# Antibody Fv edits against a bacterial polymerase nucleotidyl transferase domain-containing protein

A serine, poised where a loop runs into a helix beginning with two leucines, marks this site on a bacterial polymerase nucleotidyl transferase domain-containing protein. All structures here were modelled, so every effect on binding is a prediction, not a measurement.

Target: MTDRLTIDREALAAFCRSNGIRKLSLFGSALRDDFGPESDVDVLVEFEEGVRPSLLTLAGLEARLRPFFGGRRVDLGRPEDLHPALADRIMRSAERQYERA

Starting Fv: VH: DVQLQESGPSLVKPSQTLSLTCSVTGDSITKKTQSWIRKFPGNRLEYMGYVYYTGSIDYNPSLKSRISITRDTSKNQYYLDLNSVTTEDTATYYCANDFDGYWGQGTLVTVSA VL: DIVLTQSPATLSVTPGNSVSLSCRASQSIYGFLHWYQQKSHESPRLLIKAASTLNSGIPSRFSGSGSGTDFTLSINSVETEDFGMYFCQQDFPDPFTFGGGTKLEIK

Here is the predicted structure of the unmutated complex.
């Protein structure tokens, strides 16, 4: 359950728009009952078509996402970075926090 | 702590191939993306290409016909070959590691007859 | 190619004063802009990544802002060690490009 995270949705949406993110979702331990106050947050992002940032940009965005999740460490991933054997399950179970209309 | 060191000739004749080596210590080149960047007289920087940690390579399209970047993971080194050089390839050549703030010292290569 | 235009080309400042350096992109690059410092006889040093994330080990007097086409590097209370060249770099599309630089010098 992600209701243990209080997320400013308007601020998150503005961040995503300013960084070419069309969809941002939570997955992993943030969705489970064992999610605790010191747990890392697994975040999945899908960028706008044609947007393919470097690893340096991803590291910068990862750091900037921490305030949205109570300052917790964020593990930022893309669908193409997921292990092929797990990708479909993760994509189906991820909880959307932002999606561009 | 990551360190990068460029090595190779400081003088190359026109029409020859410029060959440089980047030696990396303190981290494995298989874990991060590496790049070659050059600085021309007058402070203009040009991104030449980079090697993904997987071994995949993206080249600057302006150089694609004459550039080759390769690596040797057992030596933790990666290499630049620039074919058919002219005097306009005179520059300081840098290697850099995933832009984490680690660049080599740079090596000046002069292309002159 | 995306052109990054840095202004001013040269900025003279007395230590202790604050400055802002500009980088303008020829099209939107979202926040995919990085700032580097290069002092004389040194290799470039990464200051700011992804427009506003301070790199590890960089003093907090450095900050970055902006998105889209207009970006700013700010230095509060410039110190003598801060003089040198400053470059912006984008990684939105291929190829990656750099700005022409701003020289920060003592007034």
């Amino acid at each position: 359950m992600t209701d243990r995270l209080t997320i400013d949705r308007e601020a998150l949406a503005a961040f995503c728009r300013s960084n070419g993110i069309r969809k941002l979702s939570l997955f992993g331990s943030a969705l489970r009952d064992d999610f605790g106050p010191e747990s890392d947050v697994d975040v999945l992002v899908e960028f706008e078509e044609g947007v393919r940032p470097s690893l340096l940009t991803l590291a910068g965005l990862e750091a900037r996402l921490r305030p949205f999740f109570g300052g917790r460490r964020v593990d930022l991933g893309r669908p193409e970075d997921l292990h092929p054997a797990l990708a479909d399950r993760i994509m189906r179970s991820a909880e959307r926090q932002y999606e561009r209309a | 702590d990551v360190q990068l060191q460029e090595s190779g000739p400081s003088l190359v004749k026109p029409s020859q191939t410029l060959s440089l080596t980047c030696s990396v210590t303190g981290d494995s080149i298989t874990k991060k993306t590496q790049s070659w960047i050059r600085k021309f007289p007058g402070n203009r920087l040009e991104y030449m290409g980079y090697v993904y940690y997987t071994g995949s390579i993206d080249y600057n399209p302006s150089l694609k016909s004459r550039i080759s970047i390769t690596r040797d993971t057992s030596k933790n080194q990666y290499y630049l070959d620039l074919n058919s050089v002219t005097t306009e390839d005179t520059a300081t050549y840098y290697c850099a590691n995933d832009f984490d703030g680690y660049w080599g010292q740079g090596t000046l290569v002069t292309v002159s007859a | 190619d995306i052109v990054l235009t840095q202004s001013p080309a040269t900025l003279s400042v007395t230590p202790g004063n604050s400055v802002s350096l500009s980088c303008r992109a020829s099209q939107s690059i979202y926040g995919f802009l990085h700032w580097y410092q290069q002092k004389s006889h040194e290799s470039p040093r990464l200051l700011i990544k992804a427009a506003s994330t301070l790199n590890s080990g960089i003093p907090s007097r450095f900050s970055g802002s902006g998105s889209g086409t207009d970006f700013t590097l700010s230095i509060n209370s410039v110190e003598t060690e801060d003089f040198g060249m400053y470059f912006c770099q984008q990684d939105f599309p291929d190829p990656f490009t750099f700005g022409g630089g701003t020289k920060l010098e003592i007034k």

Numbering is sequential along each chain. Antibody residues are labelled VH or VL, and all others belong to the target. Each candidate was built on and compared with the template, the best design up to that point.

## 1. VH T33V and VL F32V

These CDR-H1 and CDR-L1 edits brought a large predicted loss. VH Thr33 had only grazed Leu55, whereas VL Phe32 had lain against Asn19, Phe47, Val51, Pro53 and Thr57. Valine may have been too short for that patch, but the candidate could not be placed reliably and neither edit was isolated.

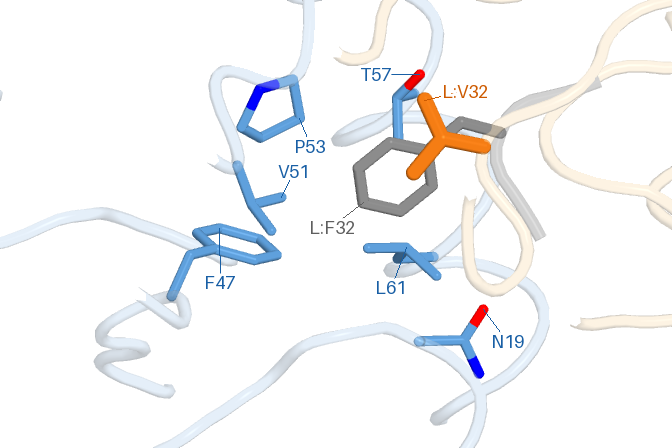
VL F32V near target Phe47, Val51 and Pro53, with the old side chain gray, the new one orange and target residues blue. Throughout, dashed lines are the polar contacts of just the one model drawn; a bond that most other predictions lack is treated as absent in the text.

## 2. VL Y30A

With VL Y30A in CDR-L1, predicted affinity fell. The tyrosine had covered Ser18, Asn19, Gly20 and Val51, a surface that a methyl group probably could not span. The resulting pose was uncertain.

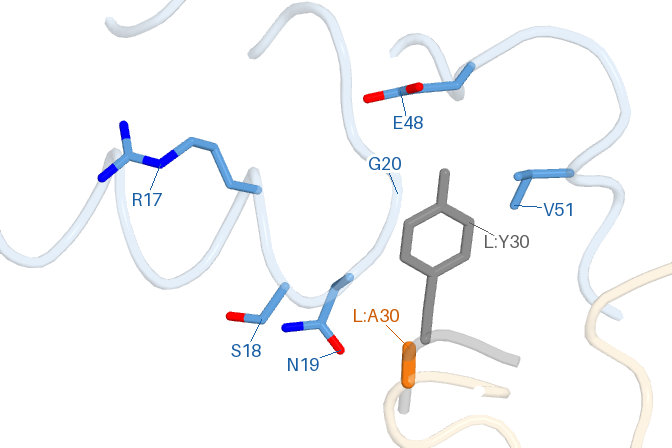
VL Y30A near target Ser18, Asn19, Gly20 and Val51.

## 3. VL H34Y

VL H34Y, also in CDR-L1, made the Fv far less likely to bind, by the model. The histidine had rested against Leu56 and Thr57, hydrogen-bonding to the latter. No dependable pose emerged, but the longer tyrosine plausibly crowded this spot and lost the bond.

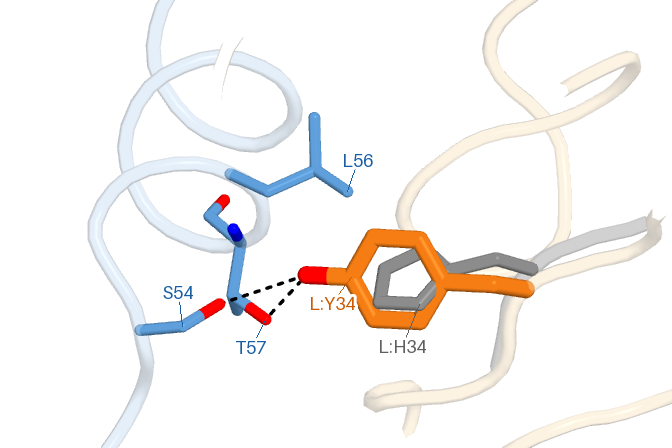
VL H34Y beside target Leu56 and Thr57.

## 4. VL H34Y and VL K49M

Combining VL H34Y with the framework edit VL K49M made the modelled interaction much weaker. VL Lys49 had lain along Leu56 and Gly60. The complex was unresolved, and since VL H34Y alone had a similar effect, little could be learned about methionine.

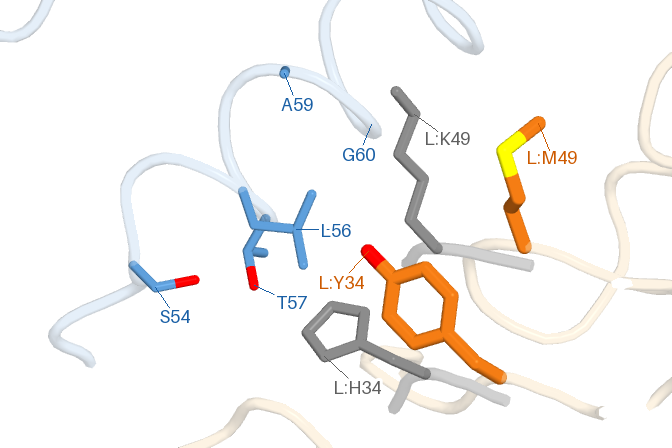
VL H34Y and VL K49M near target Leu56, Thr57 and Gly60.

## 5. VL F92R

Predicted affinity rose with VL F92R in CDR-L3. The phenylalanine's contact with Val51 gave way to a main-chain hydrogen bond with Arg52. That bond needs no particular side chain, so arginine may have helped indirectly, by letting the loop settle. This candidate became the template.

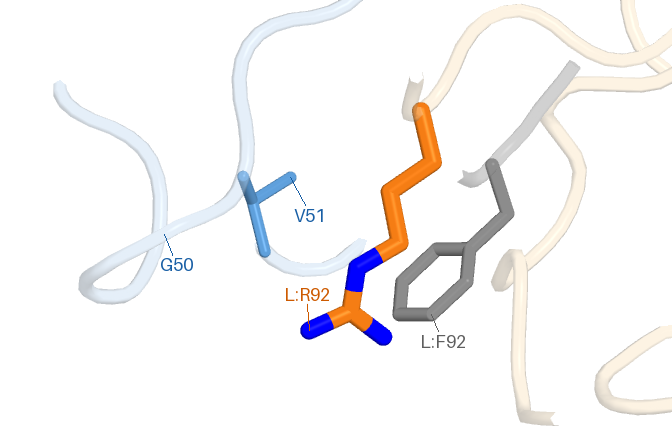
VL F92R beside target Gly50 and Val51.

## 6. VL F32H and VL D91Y

This pairing of CDR-L1 and CDR-L3 edits was expected to be a much weaker binder. VL Asp91 had hydrogen-bonded to Ser54, its backbone and Thr57, an arrangement a bulky tyrosine was unlikely to reproduce. Histidine also made VL position 32 more polar. Without a trustworthy pose, the two effects were inseparable.

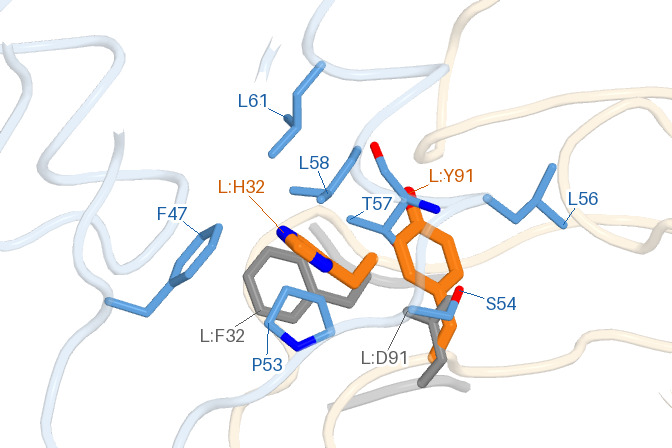
VL F32H and VL D91Y, overlaid on the earlier pose, near target Pro53, Ser54 and Thr57.

## 7. VL D91L and VL F96S

A large predicted loss followed these CDR-L3 edits. Leucine could not accept the hydrogen bonds of VL Asp91, and serine removed the VL Phe96 ring that had pressed against Ser54. Either may have mattered, and the new contacts could not be established.

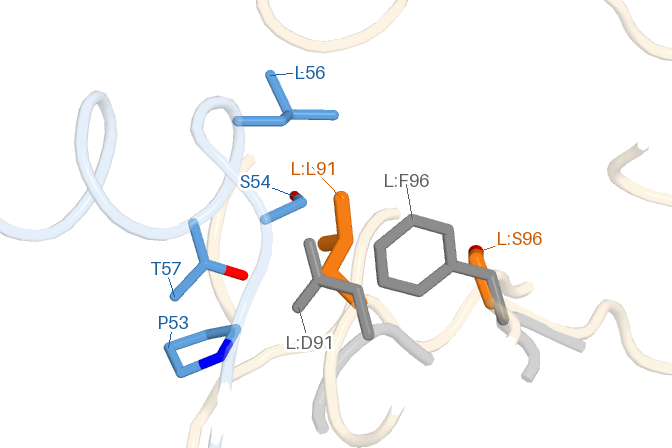
VL D91L and VL F96S, overlaid on the earlier pose, near target Ser54 and Thr57.

## 8. VL H34T and VL R92L

Predicted affinity fell sharply with VL H34T and VL R92L. At stake were the histidine's bond to Thr57 and the CDR-L3 main-chain bond to Arg52. Threonine was perhaps too short to replace histidine, although the uncertain pose and second edit left this open.

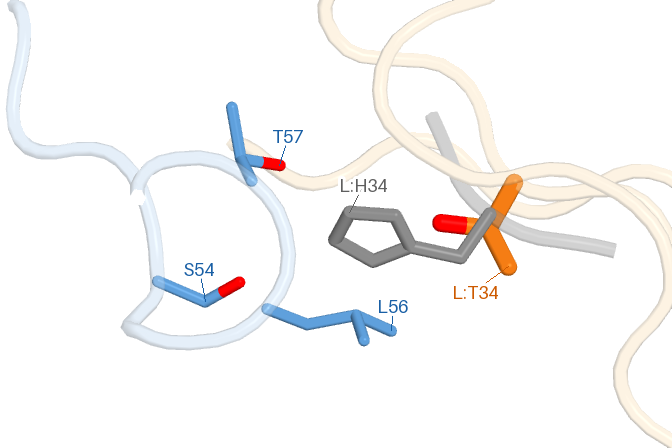
VL H34T beside target Leu56 and Thr57.

## 9. VH D98L

VH D98L in CDR-H3 weakened the modelled interaction. Both old and new side chains merely brushed Leu56, while VH Phe99 gained contact with Leu55. These contacts did not explain the loss.

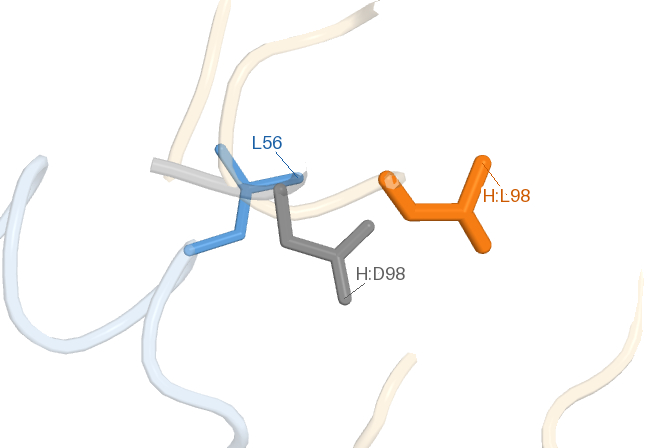
VH D98L beside target Leu56.

## 10. VL S52G and VL D91E

These CDR-L2 and CDR-L3 edits left predicted affinity essentially unchanged, and the template was kept. Glycine gave up a marginal contact with Arg64. Glutamate retained the hydrogen bonds to Ser54 and Thr57, suggesting that the carboxylate mattered more than side-chain length.

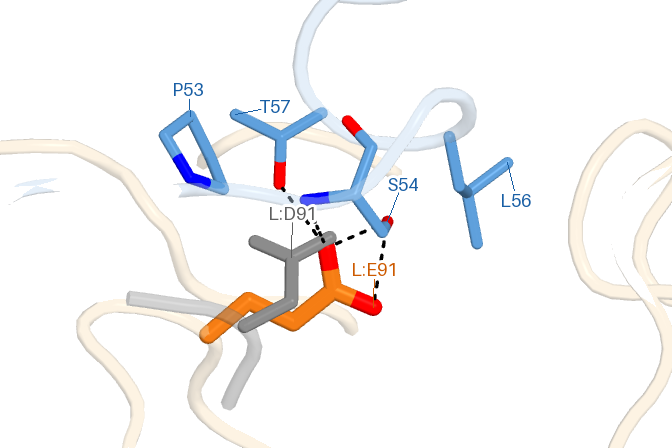
VL D91E beside target Ser54 and Thr57.

## 11. VH Y53T and VL D91Y

With VH Y53T in CDR-H2 and VL D91Y, the Fv was far less likely to bind, by the model. The edits removed a ring lying against Leu55 and the carboxylate serving Ser54 and Thr57. No clear pose was found, as with the earlier pairs lacking that acid.

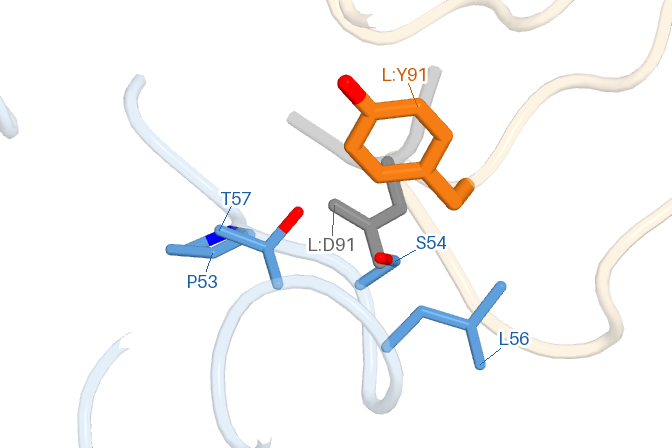
VL D91Y beside target Ser54 and Thr57.

## 12. VH F99Y and VL F32L

These CDR-H3 and CDR-L1 edits produced a predicted gain and were carried forward. VH Phe99 had skimmed Leu55 and Leu56. Tyrosine instead settled against Leu55 and Ala59, its hydroxyl allowing a hydrogen bond to Glu62. VH Tyr50 also met Ser54, and VH Tyr52 bonded to Arg52. VL Leu32 touched its patch only lightly, so the new VH contacts may have outweighed the missing ring, though neither edit was tested alone.

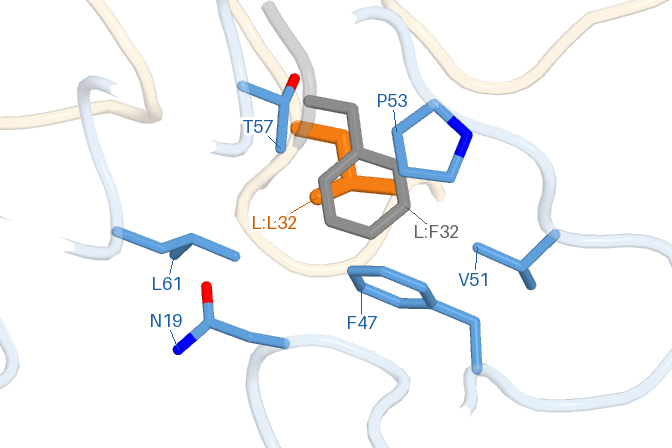
VL F32L near target Asn19, Val51, Pro53 and Thr57.

## 13. VL T53V and VL P93S

The modelled interaction grew stronger with VL T53V in CDR-L2 and VL P93S in CDR-L3, giving a new template. Valine surrendered threonine's hydrogen bond to the Gly60 backbone but lay against Gly60, Ala63 and Arg64, plausibly suiting this largely nonpolar helix face. Serine traded proline's Arg52 contact for a light touch on Gly50, and VL Arg92 regained its main-chain bond to Arg52. Contacts of VH Tyr50 with Ser54, VL Ala50 with Leu61 and VL Ser52 with Arg64 lapsed. Neither edit could be credited alone.

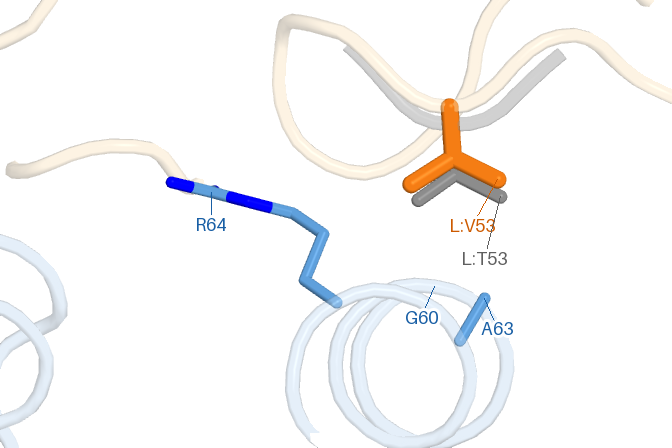
VL T53V beside target Gly60, Ala63 and Arg64.

## 14. VH T33S and VL R92S

This candidate was expected to be a stronger binder and replaced the template. VH Ser33 sat closer against Leu55 than threonine had, while VH Tyr50 recovered Ser54 and hydrogen-bonded to the Leu55 backbone, perhaps because serine left more room. VL Ser92 kept only faint contacts with Gly50, Val51 and Arg52, and VH Tyr53 lost a hydrogen bond to Asp81. Each edit's share remained unknown.

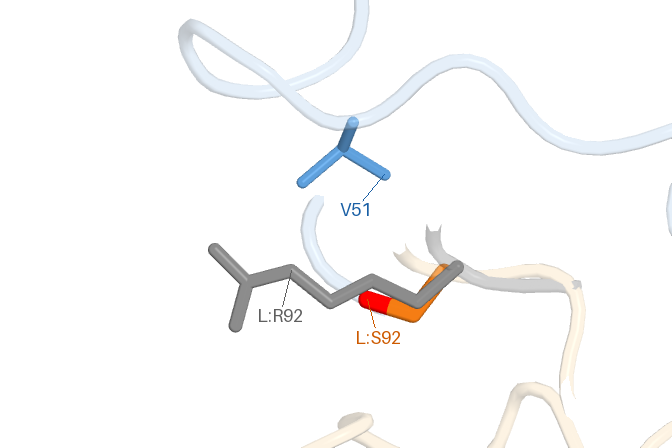
VL R92S beside target Val51.

## 15. VL Y30N and VL H34Y

Predicted affinity dropped steeply with these CDR-L1 edits. They removed the ring covering Ser18 to Gly20 and the histidine bonded to Thr57, leaving the pose undetermined. VL H34Y could have accounted for the loss by itself.

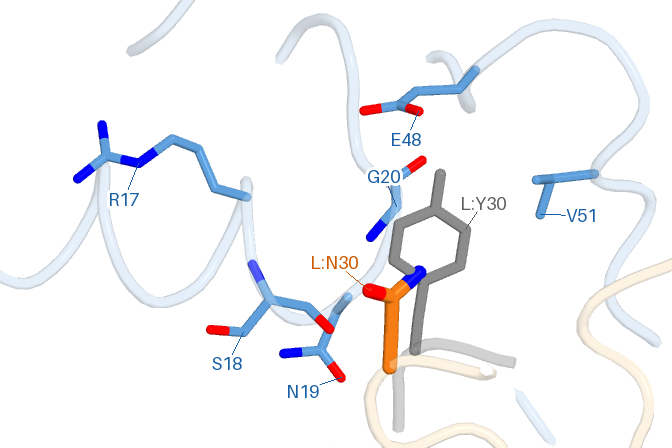
VL Y30N near target Ser18, Asn19, Gly20 and Val51.

## 16. VH D98E and VL A50V

These CDR-H3 and CDR-L2 edits gave a predicted loss. VH Glu98 gained a main-chain bond with Leu56. VL Ala50 had fitted against Gly60 with its backbone bonded to Arg64, whereas valine touched Thr57, Gly60 and Leu61 without that bond. Its branching may have held the loop off the helix, though it was not tested separately.

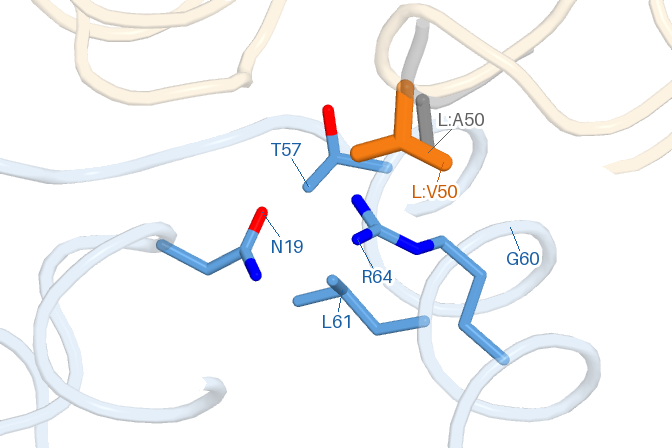
VL A50V near target Thr57, Gly60, Leu61 and Arg64.

## 17. VH G101E and VL G31K

The modelled interaction weakened with VH G101E in CDR-H3 and VL G31K in CDR-L1. Neither residue at VH position 101 engaged the target steadily. VL Lys31 kept glycine's main-chain bond to Ser18 and added contact with Ser18 and Asn19, while VH Tyr99 reached Leu56. However, lysine brought positive charge near Arg64. Repulsion was one possible cause, and an indirect effect of the glutamate another.

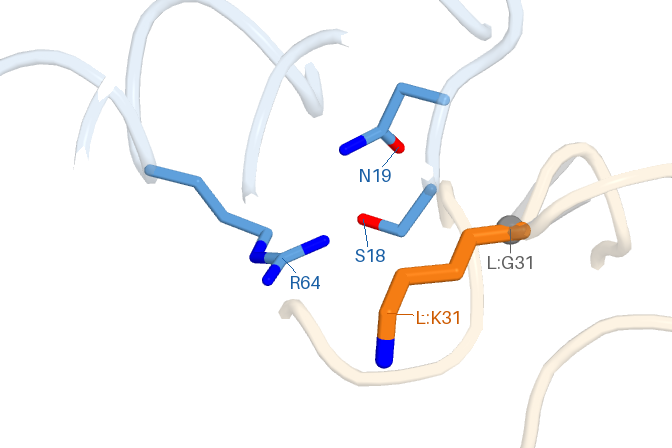
VL G31K near target Ser18, Asn19 and Arg64.

## 18. VH Y53F and VL S92R

VH Y53F with VL S92R made no appreciable difference to predicted affinity, so the template stayed. VH Tyr53, seen here bonded to the Asp81 backbone, became a phenylalanine resting against Leu55 and Asp81 without that bond. VL Arg92 restored the Val51 contact and Arg52 main-chain bond. The edits may have offset each other, or both mattered little.

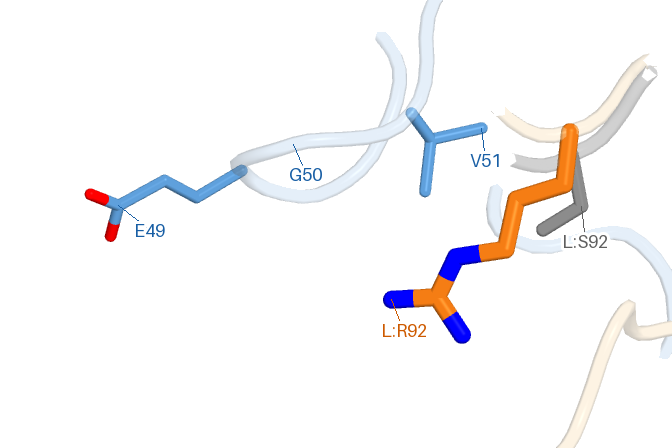
VL S92R near target Gly50 and Val51.

## The resulting design

Candidate 14 was the best overall, carrying VH T33S and F99Y with VL F32L, T53V, F92S and P93S. It was expected to be a much stronger binder than the starting Fv, and its interface was modelled with confidence.

Final Fv: VH: DVQLQESGPSLVKPSQTLSLTCSVTGDSITKKSQSWIRKFPGNRLEYMGYVYYTGSIDYNPSLKSRISITRDTSKNQYYLDLNSVTTEDTATYYCANDYDGYWGQGTLVTVSA VL: DIVLTQSPATLSVTPGNSVSLSCRASQSIYGLLHWYQQKSHESPRLLIKAASVLNSGIPSRFSGSGSGTDFTLSINSVETEDFGMYFCQQDSSDPFTFGGGTKLEIK

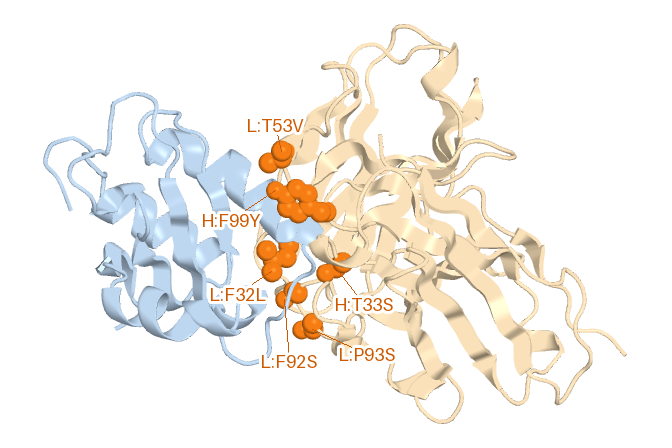
The final complex, with the target pale blue, the Fv pale orange and side chains differing from the start as orange spheres.

## What the predictions favored

Around Ser54, Leu56 and Thr57, the predictions favored a carboxylate at VL 91, histidine at VL 34 and retention of VL Phe96. Near Leu55, they favored a small VH Ser33 alongside VH Tyr50 and VH Tyr99, the latter reaching Glu62. Arg52 was met by a hydrogen bond from VH Tyr52 and a salt bridge from VH Asp58.

The patch from Ser18 to Gly20 suited the broad ring of VL Tyr30, while the helix face around Gly60 suited compact, nonpolar VL Ala50 and VL Val53. Leucine served at VL 32, and either serine or arginine at VL 92.

The predictions argued against losing the VL 91 acid, enlarging VL His34, trimming VL Tyr30 or replacing VH Asp98 with leucine. On the less certain evidence of paired edits, they also disfavored extra bulk at VL 50 and positive charge near Arg64.